Substitutions in an antibody Fv directed at a RelE/StbE family toxin

Target, a type II toxin-antitoxin system mRNA interferase toxin from Hyphomicrobiales: MPTRTRTAVYPCATSGKSSALNISFTADALADLENIHGFISEHDRQSAQNTIARILQSIAMLEQFPLIGRPGRVRSTRELTIPGLPYFAVYRIASETEVDVIGVLHTRMIYPRQDH

Starting Fv, with heavy and light chains each numbered sequentially: VH: DVQLQESGPSLVKPSQTLSLTCSVTGDSITSGVWSWIRKFPGNRLEYMGYVSNAGRTYYNPSLKSRISITRDTSKNQYYLDLNSVTTEDTATYYCANLDEGYWGQGTLVTVSA VL: DIVLTQSPATLSVTPGNSVSLSCRASQSVSDRLHWYQQKSHESPRLLIKYASTLESGIPSRFRGRGRGTRFRLSINSVETEDFGMYFCQQLLSEPFTFGGGTKLEIK

Folding the sequences together gives this model.
Amino acid sequence: MPTRTRTAVYPCATSGKSSALNISFTADALADLENIHGFISEHDRQSAQNTIARILQSIAMLEQFPLIGRPGRVRSTRELTIPGLPYFAVYRIASETEVDVIGVLHTRMIYPRQDH
Amino acid sequence: DVQLQESGPSLVKPSQTLSLTCSVTGDSITSGVWSWIRKFPGNRLEYMGYVSNAGRTYYNPSLKSRISITRDTSKNQYYLDLNSVTTEDTATYYCANLDEGYWGQGTLVTVSA
Amino acid sequence: DIVLTQSPATLSVTPGNSVSLSCRASQSVSDRLHWYQQKSHESPRLLIKYASTLESGIPSRFRGRGRGTRFRLSINSVETEDFGMYFCQQLLSEPFTFGGGTKLEIK
């Protein structure tokens, strides 16, 4: 039952770049950010806030540049190194419109996670 | 080892649709980003577009919406359709993995009346 | 679109000598730049990924350097199998454009 009547041009397909993606965070990724903030805040709350802001700024690039991360250690994931920080984001292109950030990890942490 | 192989007609008439298949062995097309690239006479390379692991597509606007890239994950193949071709679409067409150094051998497609 | 300008267009060299090829981007591409070699009747062969990382199986005489808008590919002691076309490609912003190429030929 193809009931959709569309008369408008689909602008994403003709714009010269792929459509911008929405960025979603999994519960694990949010917990990672809280843990990073908490760990740094024990010594310097302002540095914790700045670190989180820099991580989120880098992740926001995925909205326009979803392929900027390298192929990840886990299949179908990508890894985005956070410039100047010992962190990387793990993400996947989850659909035509969505990027899921599934983790934010220190470069010295064991990855993939064993609790899965 | 991962291998890519282009297949399809080598001669297409103007105004028709150029249709090519890339067959991938040694890896799943659901685990990477898979491109079409063409090389014109005179050694100019043009990035045409891709299909991602999740099925997201990108098309170079230079192709003016004439391009479509699709896939069949059960056959581990992805496809190029280029509509309304002209002689200026004569080129060697390659399928390639975006992130790895895997390219097909290329197939020359001539557009001629 | 990000334009990649390669120079020189043609480079003639006697085997055993070293060469350097240039790729300049119209805007920063960070380190998102790959180098390819393409010999006659072959598909492109990835040499260097992410500006400076040598691809597995590529001889160590190949070296990539650069970041931002200026990139170089060096070949120390050119061998006869090195003659052919060399292309750079940026992978920061779609479309992932290529340079116009440098032809490396025997002098």
């Amino acid at each position: 039952m193809p009931t959709r009547t569309r008369t408008a041009v689909y602008p994403c397909a003709t714009s010269g770049k792929s459509s911008a993606l929405n960025i979603s965070f999994t519960a694990d990724a949010l917990a990672d950010l809280e843990n990073i903030h908490g760990f740094i805040s024990e010594h310097d709350r302002q540095s914790a806030q700045n670190t989180i802001a820099r991580i989120l700024q880098s992740i926001a690039m995925l909205e326009q540049f979803p392929l900027i991360g390298r192929p990840g250690r886990v299949r179908s994931t990508r890894e985005l190194t956070i410039p100047g920080l010992p962190y990387f984001a793990v993400y996947r292109i989850a659909s035509e419109t969505e990027v899921d950030v599934i983790g934010v990890l220190h470069t010295r942490m064991i990855y993939p996670r064993q609790d899965h | 080892d991962v291998q890519l192989q282009e297949s399809g007609p080598s001669l297409v008439k103007p105004s028709q649709t150029l249709s090519l298949t890339c067959s991938v062995t040694g890896d799943s097309i659901t685990s990477g980003v898979w491109s079409w690239i063409r090389k014109f006479p005179g050694n100019r390379l043009e990035y045409m577009g891709y299909v991602s692991n999740a099925g997201r597509t990108y098309y170079n606007p230079s192709l003016k919406s004439r391009i479509s890239i699709t896939r069949d994950t059960s056959k581990n193949q992805y496809y190029l359709d280029l509509n309304s071709v002209t002689t200026e679409d004569t080129a060697t067409y390659y399928c390639a993995n975006l992130d790895e150094g895997y390219w097909g051998q290329g197939t020359l497609v001539t557009v001629s009346a | 679109d990000i334009v990649l300008t390669q120079s020189p267009a043609t480079l003639s060299v006697t085997p055993g000598n070293s060469v350097s090829l240039s790729c300049r981007a119209s805007q920063s591409v960070s380190d998102r730049l790959h180098w390819y070699q393409q010999k006659s009747h072959e598909s492109p062969r990835l040499l260097i990924k992410y500006a400076s990382t040598l691809e597995s199986g590529i001889p160590s005489r190949f070296r990539g350097r650069g970041r931002g808008t200026r990139f170089r590919l060096s070949i120390n002691s050119v061998e006869t199998e090195d003659f052919g076309m060399y292309f750079c490609q940026q992978l920061l912003s779609e479309p992932f454009t290529f340079g116009g190429g440098t032809k490396l030929e025997i002098k």

All structures and binding outcomes are predicted from modeled interfaces, not measured.

Step 1. Heavy G55S/D99Q alters Gly55, which grazes target Glu96, and Asp99, which packs against target Pro71 and forms a salt bridge with Arg78. On this prediction, the pair would make binding much weaker, and the starting design remains the baseline. No reliable pose emerges. Neutral glutamine cannot keep the salt bridge, a plausible cause, although Ser55 may contribute.

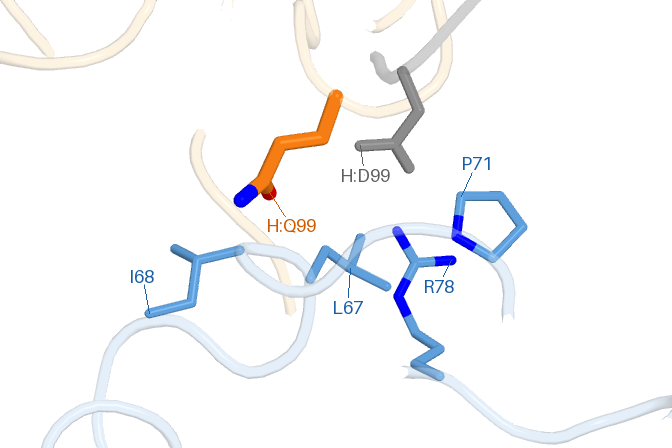
Heavy D99Q, with the old side chain gray, the new one orange, and target Leu67, Ile68, Pro71 and Arg78 blue. Each close-up shows one of several predicted models, with close polar atoms joined by dashes; the discussion ignores those that don't recur across predictions.

Step 2. Heavy S31N with light L92W replaces a serine hydrogen-bonded to target Arg75 and a leucine resting on target Ile68. When the pair is modeled, the complex is essentially unaffected, and neither substitution is kept. Heavy Asn31 only packs against Arg75, light Trp92 additionally reaches target Met61, and heavy Arg56 loses its bond to the target Glu96 backbone. Added packing may offset the lost bonds.

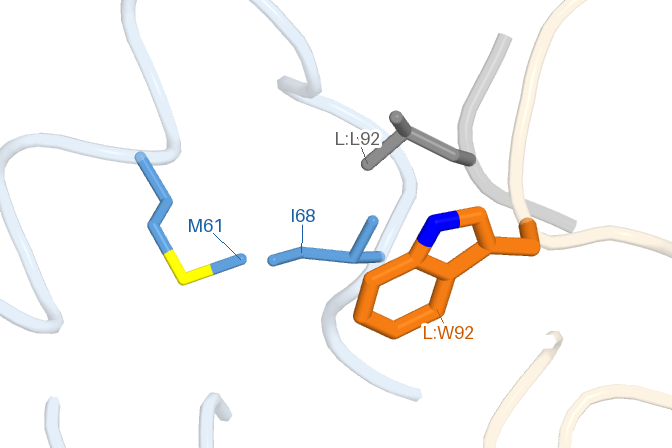
Light L92W with target Met61 and Ile68.

Step 3. Light D31L/L92F changes Asp31, at the fringe of target Arg70, and Leu92, against target Ile68. Once these are introduced, the Fv is predicted to bind far more weakly, so both are dropped. Its placement becomes uncertain. Since position 92 has accommodated tryptophan, the likelier cause is removal of a negative charge near Arg70.

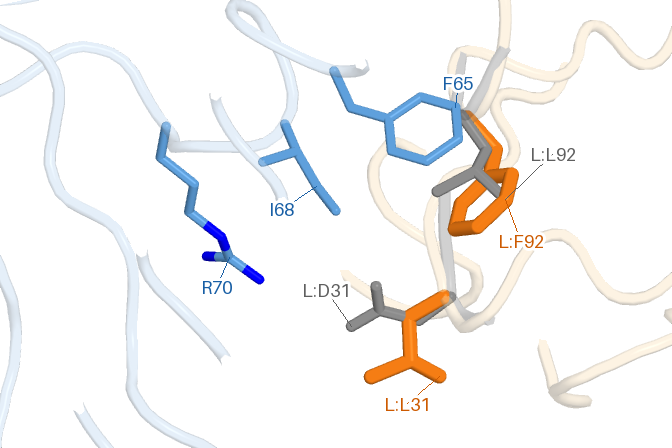
Light D31L/L92F, laid onto the earlier pose, with target Phe65, Ile68 and Arg70.

Step 4. Heavy S52N, at a serine skimming target Ile93, accompanies light D31G/L92M, at the residues beside target Arg70 and Ile68. Here the substitutions sharply lower predicted binding, and the baseline stands. The model finds no dependable pose. Loss of light Asp31 is shared with step 3, but the three effects cannot be separated.

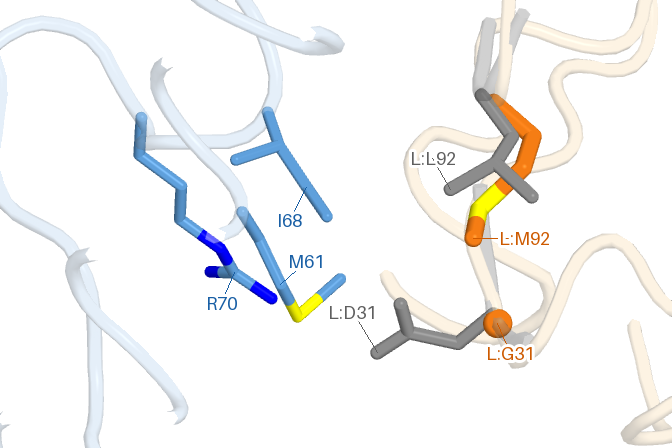
Light D31G/L92M, laid onto the earlier pose, with target Met61, Ile68 and Arg70.

Step 5. Consider heavy D99E, at the partner of target Pro71 and Arg78, with light S93A, at a serine brushing target Lys17 and Phe65. Predicted affinity is neither raised nor lowered, and the baseline is unchanged. In a shifted pose, heavy Glu99 keeps both contacts and light Ala93 packs against Phe65. The negative charge at heavy 99 appears to matter more than side-chain length.

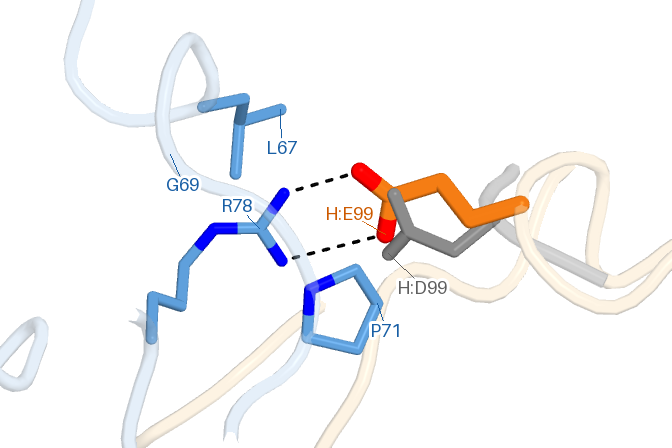
Heavy D99E with target Leu67, Gly69, Pro71 and Arg78.

Step 6. Heavy R56L replaces a CDR-H2 arginine that hydrogen-bonds to target Ser18 and the Ser19 and Glu96 backbones while packing against Leu21 and Glu96. The variant is predicted to be a better binder and becomes the baseline. The pose shifts, and Leu56 lies against target Lys17, Leu21, Pro66, Ile93 and Glu96. Covering this partly hydrophobic patch apparently outweighs the arginine's hydrogen bonds.

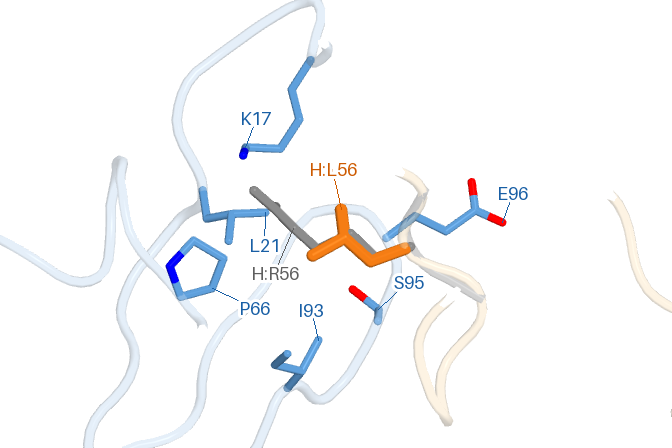
Heavy R56L, with the old binder laid onto the new pose, among target Lys17, Leu21, Pro66, Ile93, Ser95 and Glu96.

Step 7. Heavy S31N/L56N alters the serine bonded to target Arg75 and the leucine covering target Leu21, Pro66 and Ile93. On this prediction, binding would be far weaker, and the pair is discarded. The Fv moves, heavy Asn31 packs against Arg75, and heavy Asn56 retains only target Glu96. A new salt bridge between light Glu94 and target Lys17 does not compensate. Because S31N was tolerated in step 2, lost hydrophobic packing is the likelier explanation.

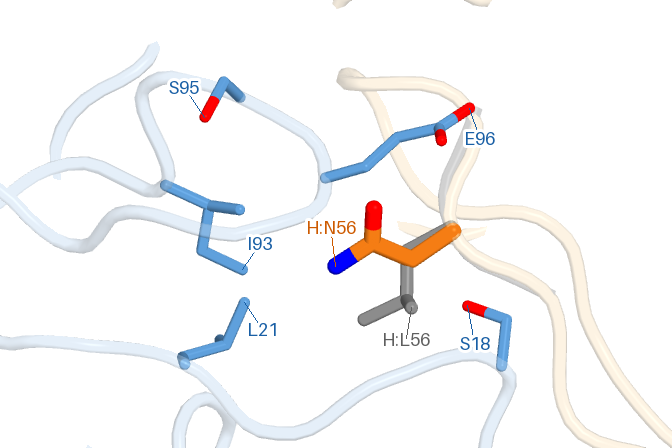
Heavy L56N, with the old binder laid onto the new pose, near target Ser18, Leu21, Ile93, Ser95 and Glu96.

Step 8. Heavy S31Q with light L91S changes the hydrogen-bond partner of target Arg75 and a leucine lacking steady target contact. In the model, the complex is about as stable as before, and the baseline is retained. Heavy Gln31 packs against Arg75 and bonds to target Ser76, seemingly an even exchange. Light Ser91 also makes no steady contact.

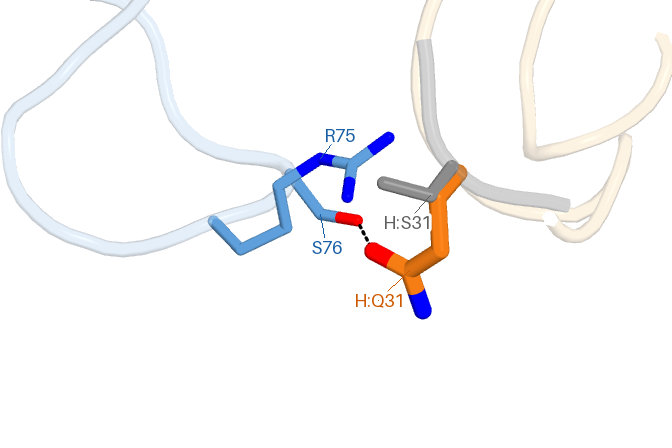
Heavy S31Q with target Arg75 and Ser76.

Step 9. Heavy D99Y, at the salt bridge to target Arg78, joins light Y50F/L91M, at a tyrosine lying against target Arg70 and a leucine without steady contact. With these introduced, the Fv becomes a much weaker binder in the prediction, and none is kept. No pose is well defined. Losing the acid at heavy 99 is again suspect, though the light substitutions may share responsibility.

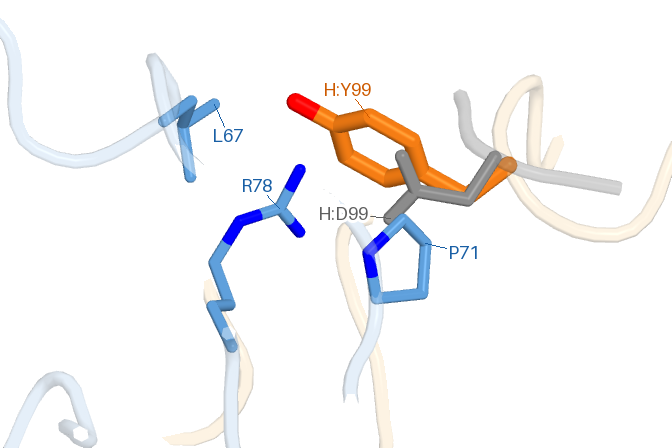
Heavy D99Y, laid onto the earlier pose, with target Leu67, Pro71 and Arg78.

Step 10. Heavy Y59D with light D31N replaces a tyrosine just reaching target Gly16 and an aspartate that, in this baseline, forms a salt bridge with target Arg70. Here computed binding falls steeply, and both are rejected. The complex cannot be placed reliably. Asparagine preserves the aspartate's shape but not its charge, suggesting that the charge matters, although Y59D is not tested separately.

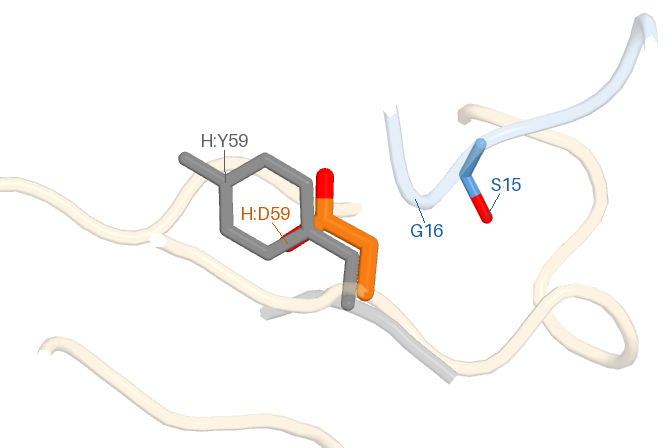
Heavy Y59D with target Ser15 and Gly16.

Step 11. Consider heavy S31Q alone, again at the serine bonded to target Arg75. Relative to the baseline, predicted affinity is about level, and the substitution is not adopted. Gln31 hydrogen-bonds to both Arg75 and Ser76 of the target, and heavy Tyr59 gains a backbone bond with target Gly16. These extra contacts bring no evident benefit, perhaps because they compete with water.

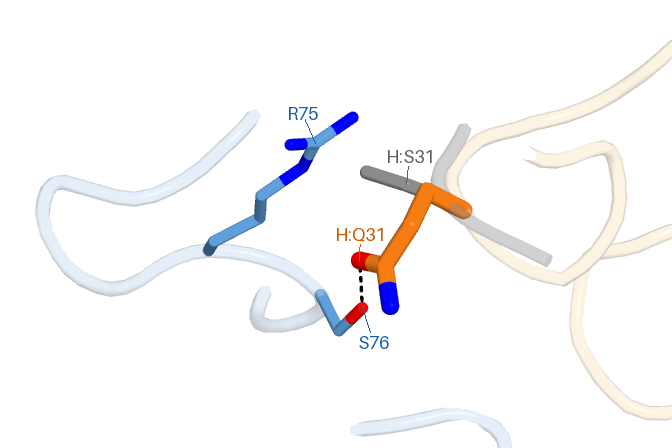
Heavy S31Q with target Arg75 and Ser76.

Step 12. Heavy D99S with light R32I removes the partner of target Arg78 and an arginine that bonds to the target Ile68 backbone, close to the like-charged Arg70. The result is predicted to be a far worse binder, leaving the baseline in place. No trustworthy pose is obtained. Any relief of repulsion is probably outweighed by losing the salt bridge, the hydrogen bond or both.

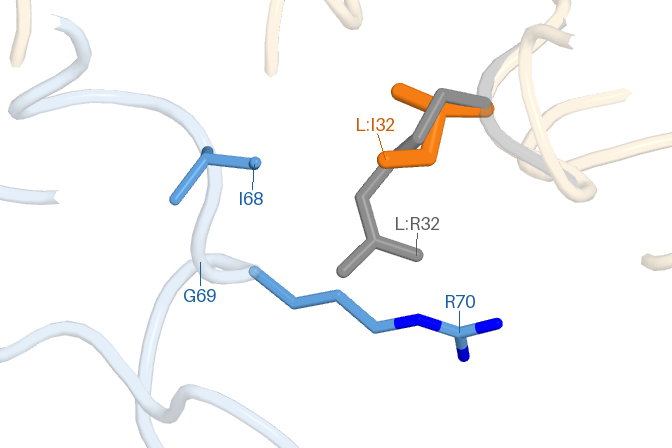
Light R32I, laid onto the earlier pose, with target Ile68, Gly69 and Arg70.

Step 13. Heavy L56Q replaces the leucine packed against target Lys17, Leu21, Pro66, Ile93 and Glu96. On this prediction, it would weaken binding greatly, so leucine stays. In an altered pose, Gln56 keeps only Leu21 and Glu96. This single substitution supports the inference that an amide offers the patch too little nonpolar surface.

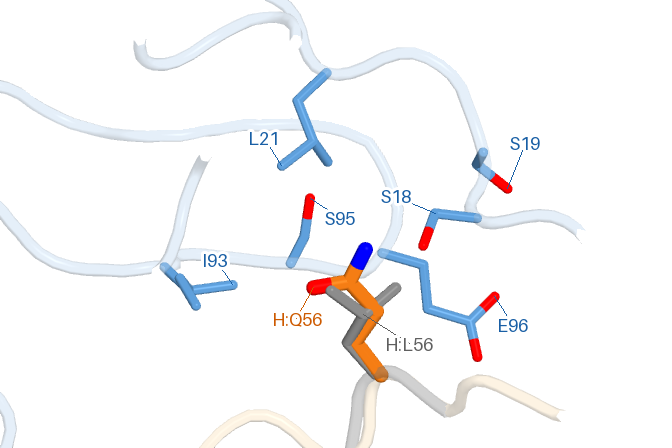
Heavy L56Q, with the old binder laid onto the new pose, near target Ser18, Ser19, Leu21, Ile93, Ser95 and Glu96.

Step 14. Heavy S31Q/L56Y with light R32H changes the residues meeting target Arg75, the Leu21 patch and the Ile68 backbone, respectively. When these are modeled, the complex is stabilized, and all three enter the baseline. Heavy Gln31 bonds to target Ser76, heavy Tyr56 covers target Leu21, Pro66 and Glu96, and heavy Asn53 and Thr57 gain hydrogen bonds to target Ile93 and Ser18. Light His32 keeps the backbone bond, probably with less repulsion from target Arg70. S31Q was neutral alone, which points to the other two without distinguishing them.

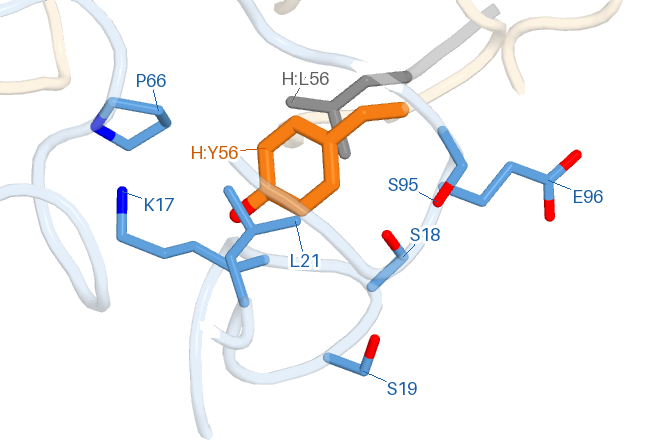
Heavy L56Y with target Lys17, Ser18, Ser19, Leu21, Pro66, Ser95 and Glu96.

Step 15. Heavy E100Y, at a glutamate without steady target contact, accompanies light L91S/L92F, at leucines grazing target Leu67 and packing against Ile68. Once these are introduced, predicted binding is neither tighter nor weaker, and none is carried forward. The pose shifts, heavy Tyr100 brushes target Pro71, and both light positions keep their contacts. Ile68 seems to accept various large hydrophobic partners.

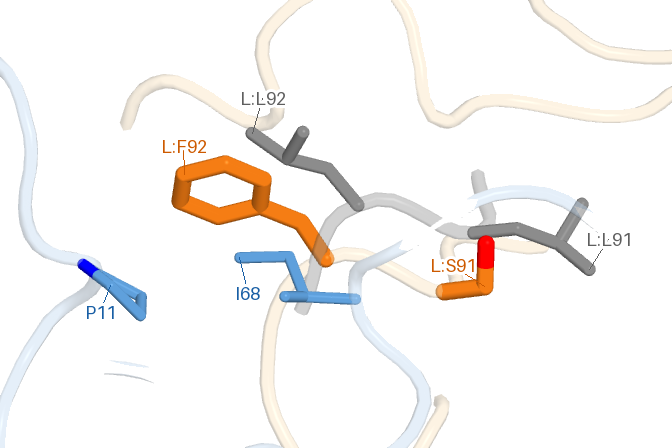
Light L91S/L92F with target Pro11 and Ile68.

Step 16. Heavy G32Q/E100Y changes two residues that have no steady target contact. Here the pair raises predicted binding and becomes the baseline. Gln32 still makes no steady contact and Tyr100 only skims target Pro71, while heavy Gln31 adds a backbone bond to target Ser76 and heavy Ser52 packs against target Ile93. The direct contacts do not explain the gain, which may reflect subtle loop adjustments.

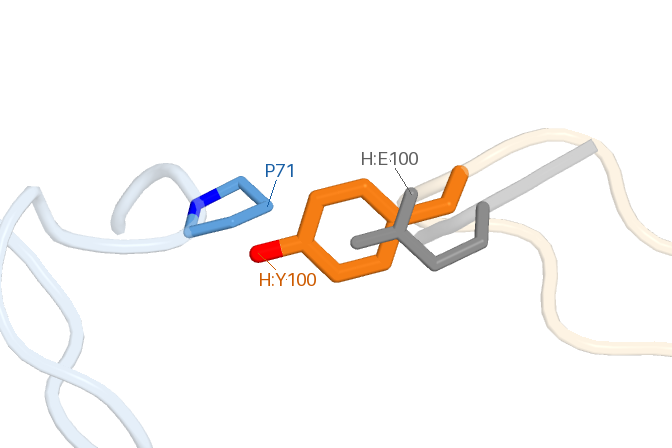
Heavy E100Y with target Pro71.

The best design carries heavy S31Q/G32Q/L56Y/E100Y and light R32H. It has a confidently modeled interface and is predicted to bind far better than the starting Fv.

Final sequence: VH: DVQLQESGPSLVKPSQTLSLTCSVTGDSITQQVWSWIRKFPGNRLEYMGYVSNAGYTYYNPSLKSRISITRDTSKNQYYLDLNSVTTEDTATYYCANLDYGYWGQGTLVTVSA VL: DIVLTQSPATLSVTPGNSVSLSCRASQSVSDHLHWYQQKSHESPRLLIKYASTLESGIPSRFRGRGRGTRFRLSINSVETEDFGMYFCQQLLSEPFTFGGGTKLEIK

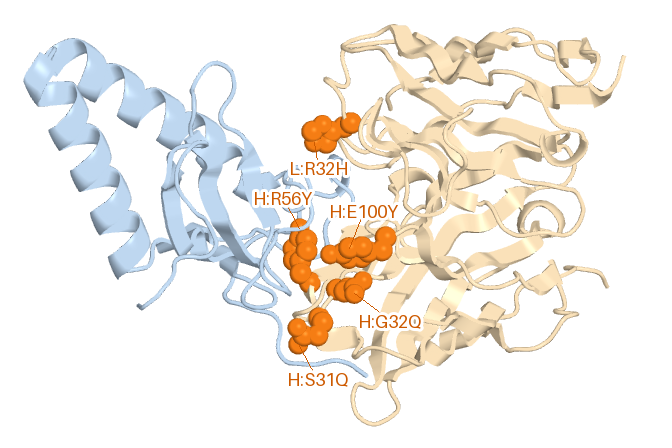
The final complex, with the target pale blue, the binder pale orange and side chains differing from the start as orange spheres.

Against this largely loop-formed site, the predictions favor acidic residues facing the target's arginines: aspartate or glutamate at heavy 99 for Arg78, and aspartate at light 31 for Arg70. Every variant lacking either charge fares much worse, although each also carries other substitutions. Heavy Asp27, never varied, pairs with target Arg75.

The predictions also favor leucine or tyrosine at heavy 56 over target Leu21 and Pro66, and a large hydrophobic residue at light 92 against target Ile68. Heavy Val33, heavy Tyr50 and light Phe96 supply untested nonpolar packing on target Leu67. Light 32 appears suited to a hydrogen-bond donor for the Ile68 backbone, possibly one with little positive charge, while heavy 31 tolerates several polar side chains. Heavy Gln32 and Tyr100 are favored as a pair. The changes to avoid are asparagine or glutamine at heavy 56 and loss of the acid at heavy 99 or light 31.